# An antibody Fv against a bacterial TfoX N-terminal domain

An arginine projects from a strand of the target, a bacterial TfoX N-terminal domain-containing protein, and meets both chains of the starting antibody. Beside it lie a lysine and a patch of methionines and aromatic rings. All structures and effects on binding described here are computed, not measured.

Target sequence: MAYSEDIATHIRQALAHLPDVEEKKMFGGLAFMVNNKMCMTANANRMMCRIDPALHEEALQREGCTTVVMKGREYRGYVYIHADSLKTPADFDYWVSLAVDFNEKIKDA

Starting Fv: VH: QVKLVQSGAEVKKPGASVKVSCKASGYTYGDYIIAWVRQAPGQGLEWIGEIDLEDGTTNYAQKFQGRATMTADTSTSTVYMELSSLRSEDTAVYYCARHYGMMDDFEVWGQGTTVTVSS VL: DIQMTQSPSSLSASVGDRVTITCQASQDIDNELNWYQQKPGKAPKLLIYYADNLKSGVPSRFSGSGSGTDYTFTISSLQPEDIATYYCQQAYSLPLTFGGGTKVEIK

Residues are numbered sequentially along each chain, without an antibody numbering scheme. Each design is compared with the parent sequence, the best found up to that point. Swaps come in groups, so their individual effects can only be inferred.

## The target's basic residues

The first design swaps VH Tyr29 to His, VH Asp104 to Arg and VL Leu94 to Tyr, and is expected to be a weaker binder. VH Asp104 forms salt bridges with target Lys71 and Arg73, whereas arginine brings a like charge near both. Repulsion probably outweighs the new hydrogen bonds from VH Arg104 to target Tyr75 and VL Tyr94 to target Arg73. VH His29 also loses the tyrosine's packing on a target helix.

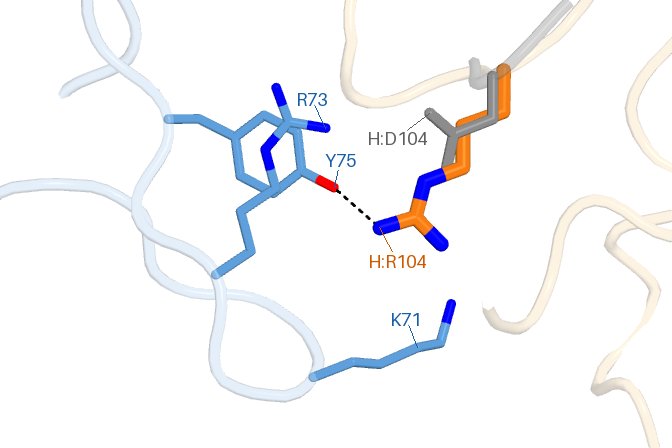
VH Asp104 to Arg beside target Lys71, Arg73 and Tyr75, with the old side chain gray, the new one orange and target residues blue. These views use one predicted model apiece and draw its polar contacts as dashes; the text counts only contacts that most of the models share.

Swapping VH Asp31 to Ser, VH Glu50 to Arg and VL Tyr92 to His gives an expected weaker binder. The two acids give up salt bridges to target Arg50 and Arg73, respectively. VH Ser31 and Asp52 pick up contacts with target Arg73, apparently too little compensation, while VL position 92 stays marginal.

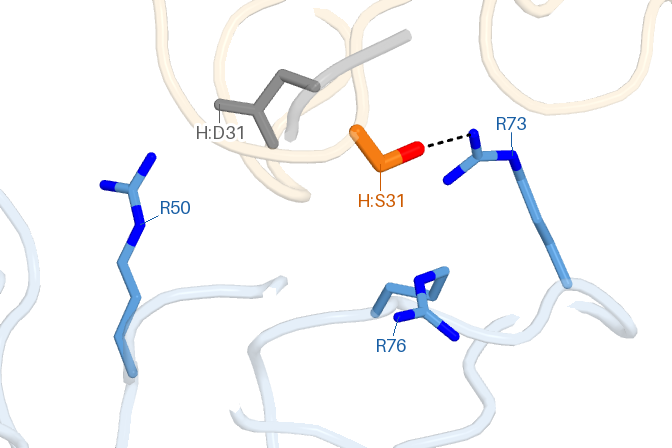
VH Asp31 to Ser with target Arg50, Arg73 and Arg76.

## The hydrophobic patch and surrounding loops

With VH Met102 to Phe, VL Tyr49 to Leu and VL Tyr50 to Leu, the design is expected to be a weaker binder. VH Met102, in CDR-H3, nestles among target Phe27, Met48, Val68, Met70, Tyr75 and Tyr78. Phenylalanine keeps most of these partners, and VL Leu50 still covers target Met26. The cost may lie elsewhere: VL Glu32 loses its salt bridge to target Lys71, and VL Asn53 its hydrogen bond to target Lys24.

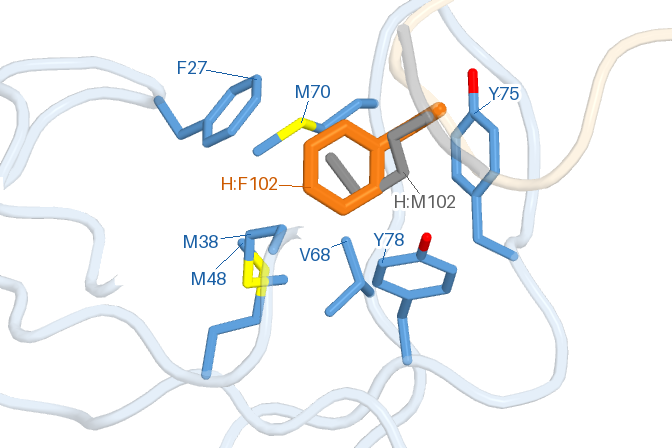
VH Met102 to Phe among target Phe27, Met38, Met48, Val68, Met70, Tyr75 and Tyr78.

The design carrying VH Gly30 to Leu, VH Tyr32 to Ala and VH Glu50 to Gln is expected to be a weaker binder. Neither new CDR-H1 side chain holds a contact. Glutamine resembles glutamate in shape but lacks its charge, and the lost salt bridge to target Arg73 is a plausible cause.

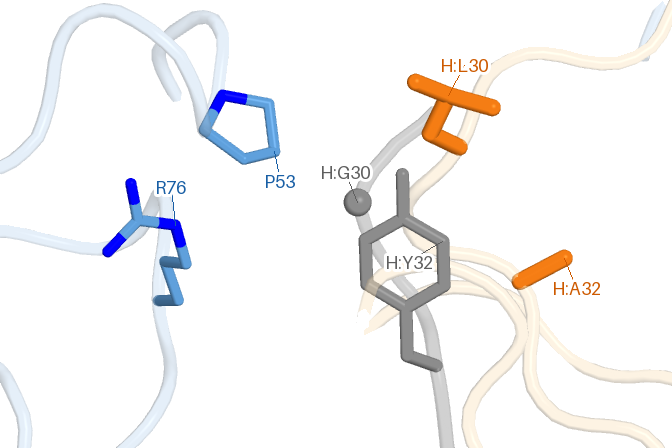
VH Gly30 to Leu and VH Tyr32 to Ala near target Pro53 and Arg76.

Combining VH Glu50 to Asp, VH Asp52 to Glu and VL Leu94 to Ile yields an expected weaker binder. The shorter acid at VH 50 still pairs with target Arg73. However, isoleucine, which branches nearer the backbone, only grazes the arginine that leucine packs against, and VH Glu52 loses a faint contact with target Arg76.

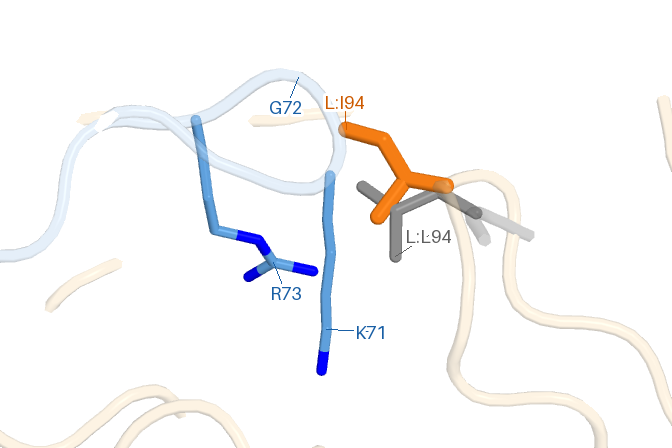
VL Leu94 to Ile beside target Lys71, Gly72 and Arg73.

After VH Tyr32 to Phe, VL Asn53 to Gly and VL Ala91 to Gly, the expectation is a weaker binder. Without a side chain, VL 53 loses both its hydrogen bond and its packing with target Lys24. VL Gly91 retains the backbone hydrogen bond to target Lys71, and VH 32 remains out of contact.

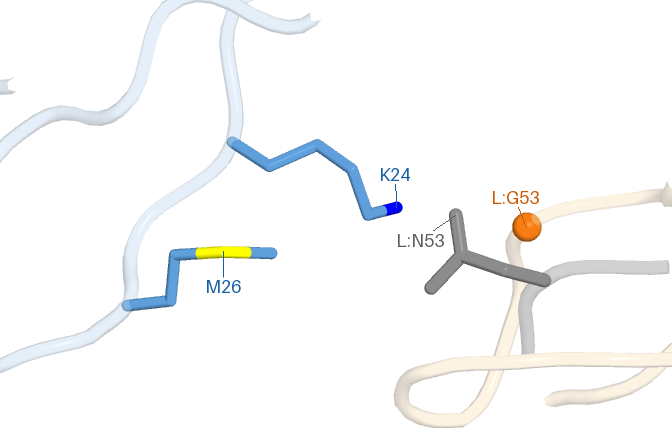
VL Asn53 to Gly near target Lys24 and Met26.

VH Asp55 to Ile, VH Gly101 to Ala and VL Tyr50 to Leu together make an expected weaker binder. Isoleucine cannot replace the salt bridge to target Arg76. The new methyl of VH Ala101 rests on target Tyr78, but VH Met103 slips off target Met26, although VL Leu50 stays against it.

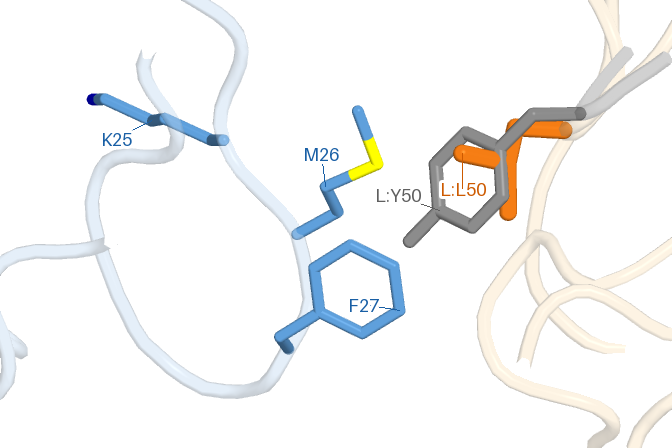
VL Tyr50 to Leu beside target Lys25, Met26 and Phe27.

A design with VH Met102 to Leu, VL Tyr92 to Phe and VL Leu94 to Phe is expected to be a comparable binder, and the parent sequence is kept. Leucine fills much the same hydrophobic patch, trading target Val68 for Met38. VL Phe94 lies against target Lys71 and Arg73, while VL Phe92 remains peripheral. These nonpolar replacements seem tolerated together.

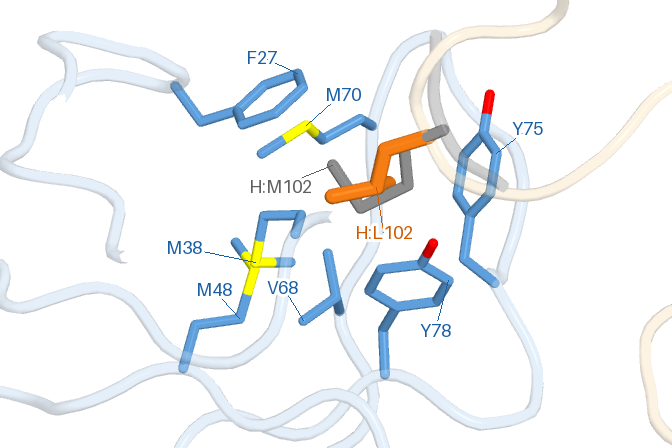
VH Met102 to Leu among target Phe27, Met38, Met48, Val68, Met70, Tyr75 and Tyr78.

## The helical edge and charged rim

Swapping VH Tyr100 to Phe, VL Asn53 to Lys and VL Tyr92 to Leu produces an expected weaker binder. VH Phe100 keeps target Arg50 and adds packing on target Phe102 and Ile106. VL Lys53, though, loses the hydrogen bond to target Lys24 and sets a positive charge beside it, which may cancel that gain. VL Leu92 makes little contact.

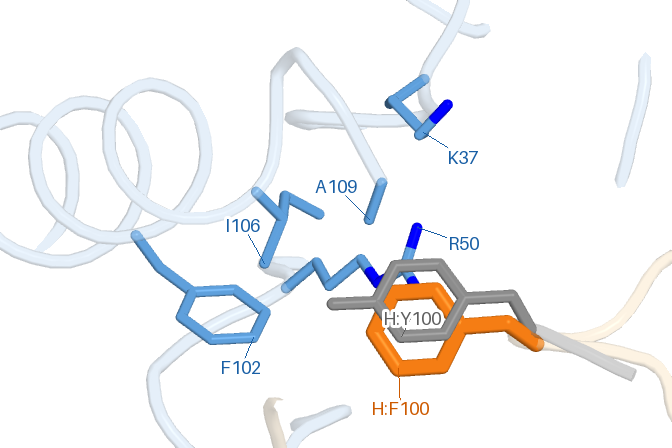
VH Tyr100 to Phe with target Lys37, Arg50, Phe102, Ile106 and Ala109.

The combination of VH Tyr29 to His, VL Asp52 to Ala and VL Asn53 to Pro is expected to be a weaker binder. The smaller, more polar histidine merely brushes target Phe102, Lys105 and Ile106, where tyrosine packs. Proline gives up most of the contact with target Lys24, so two edges of the interface appear to loosen.

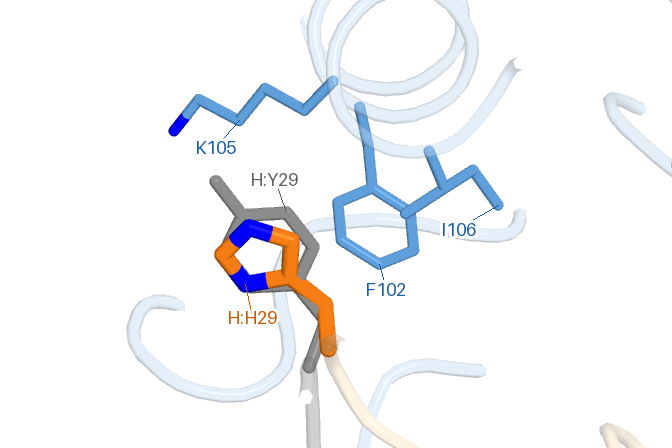
VH Tyr29 to His against target Phe102, Lys105 and Ile106.

With VH Asp55 to His, VH Asp104 to Glu and VL Glu32 to Tyr, the result is an expected weaker binder. VH Glu104 preserves both salt bridges, so the likelier costs are the two charges removed. VH His55 exchanges a salt bridge with target Arg76 for a hydrogen bond and packing, and VL Tyr32 only skims target Lys71.

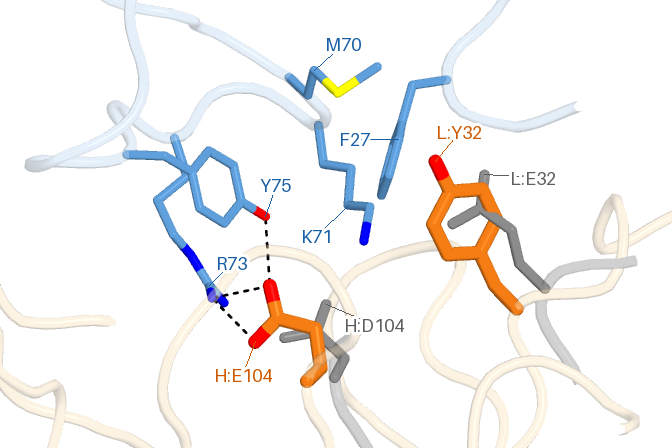
VH Asp104 to Glu and VL Glu32 to Tyr with target Phe27, Met70, Lys71, Arg73 and Tyr75.

The design bearing VH Asp55 to Glu, VH Asp104 to Asn and VL Tyr49 to Asp is expected to be a weaker binder. Neutral VH Asn104 offers a hydrogen bond to target Arg73 in place of two salt bridges. VH Glu55 loses target Arg76 despite keeping its charge, suggesting that geometry matters too. VL Asp49, in the framework, finds no lasting partner.

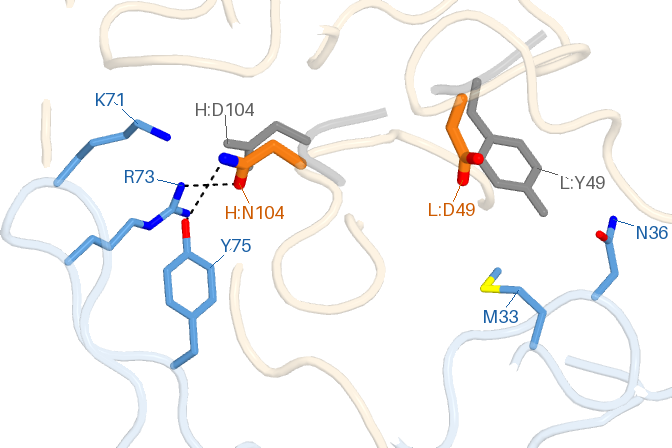
VH Asp104 to Asn and VL Tyr49 to Asp with target Met33, Asn36, Lys71, Arg73 and Tyr75.

## The strand surfaces

Swapping VH Glu50 to Asp, VL Tyr50 to Phe and VL Asn53 to Leu gives an expected stronger binder, and all three swaps enter the parent sequence. VL Phe50 packs on target Lys24 as well as Met26. VL Leu53 drops the hydrogen bond to that lysine but keeps the packing, plausibly because a lysine's hydrocarbon stem suits nonpolar neighbours. VH Asp50 holds target Arg73, and VH Asp104 gains a hydrogen bond to target Tyr75. Since VH Asp50 also occurs in a design predicted to be weaker, the VL pair may matter more.

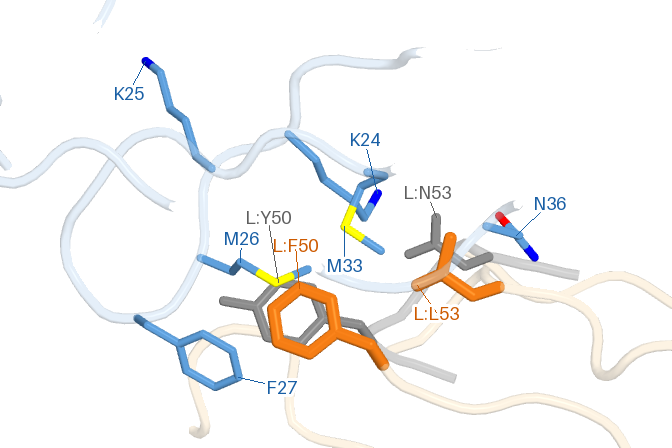
VL Tyr50 to Phe and VL Asn53 to Leu beside target Lys24, Met26 and Phe27.

On this parent sequence, VH Ile33 to Phe, VH Glu54 to Gln and VL Leu96 to Phe make an expected stronger binder, and are carried forward. VH Ile33 and VL Leu96 only graze target Arg73 in the parent sequence. The larger rings reach further, VH Phe33 onto target Arg73 and Tyr75, and VL Phe96 onto target Lys71. Aromatic faces suit these long cationic side chains and probably outweigh the lost salt bridge between VH Asp52 and target Arg76. VH Gln54 stays peripheral.

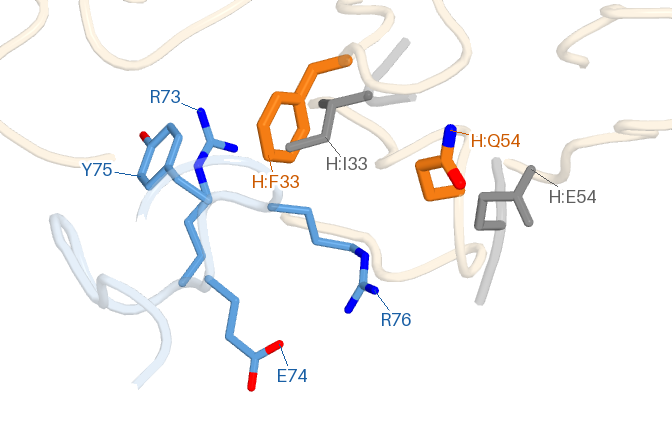
VH Ile33 to Phe and VH Glu54 to Gln near target Arg73, Glu74, Tyr75 and Arg76.

With VH Tyr29 to Asn, VH Gly101 to Phe and VL Leu53 back to Asn, the design is expected to be a much weaker binder. VH Phe101 packs on target Tyr75 and Tyr78, but VH Asp104 loses its hold on the former and VH Met102 its backbone hydrogen bond to the latter, suggesting that the ring crowds CDR-H3. VH Asn29 abandons target Ile106, and VL Asn53 trades packing on target Lys24 for a hydrogen bond.

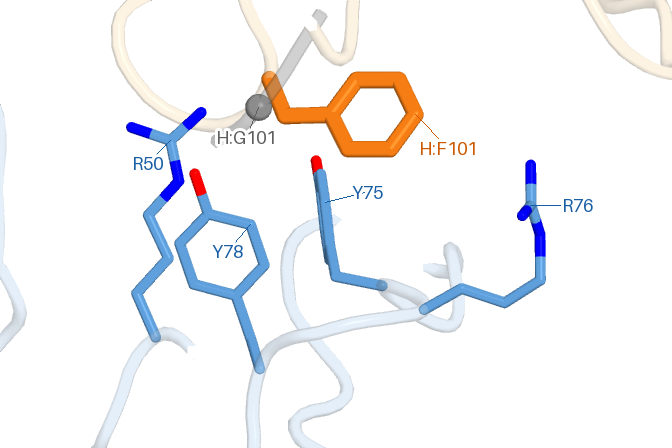
VH Gly101 to Phe with target Arg50, Tyr75, Arg76 and Tyr78.

## What the target asks of a binder

The best design overall carries VH Phe33, Asp50 and Gln54 with VL Phe50, Leu53 and Phe96. It is expected to be a stronger binder than the starting Fv, and its modelled interface is moderately confident.

Final Fv: VH: QVKLVQSGAEVKKPGASVKVSCKASGYTYGDYFIAWVRQAPGQGLEWIGDIDLQDGTTNYAQKFQGRATMTADTSTSTVYMELSSLRSEDTAVYYCARHYGMMDDFEVWGQGTTVTVSS VL: DIQMTQSPSSLSASVGDRVTITCQASQDIDNELNWYQQKPGKAPKLLIYFADLLKSGVPSRFSGSGSGTDYTFTISSLQPEDIATYYCQQAYSLPFTFGGGTKVEIK

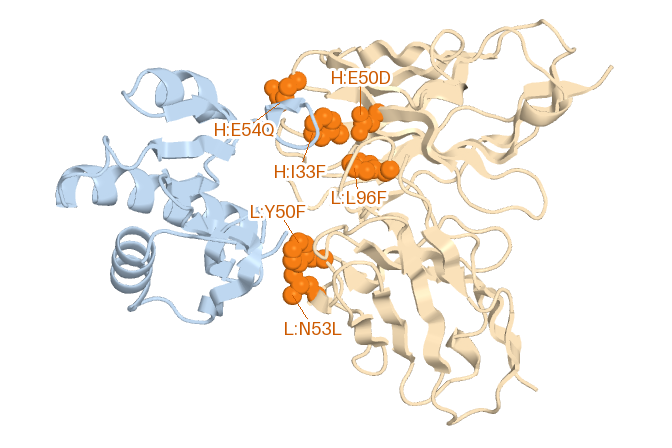
The final complex, with the target pale blue, the binder pale orange and side chains that differ from the start as orange spheres.

The predictions favor acids at VH 50, VH 104 and VL 32 to pair with target Lys71 and Arg73, flanked by phenylalanines at VH 33 and VL 96. The hydrophobic patch suits methionine at VH 102, with leucine apparently tolerated, and VH Met103 covers target Met26 and Phe27. Nonpolar VL Phe50 and Leu53 suit the surface around target Lys24, while VH Tyr29 covers the helical edge.

Although no swap is tested alone, the predictions argue against placing positive charges by the target's basic residues, removing the acids that pair with them, replacing VH Asp55, shrinking VH Tyr29 or adding bulk at VH Gly101.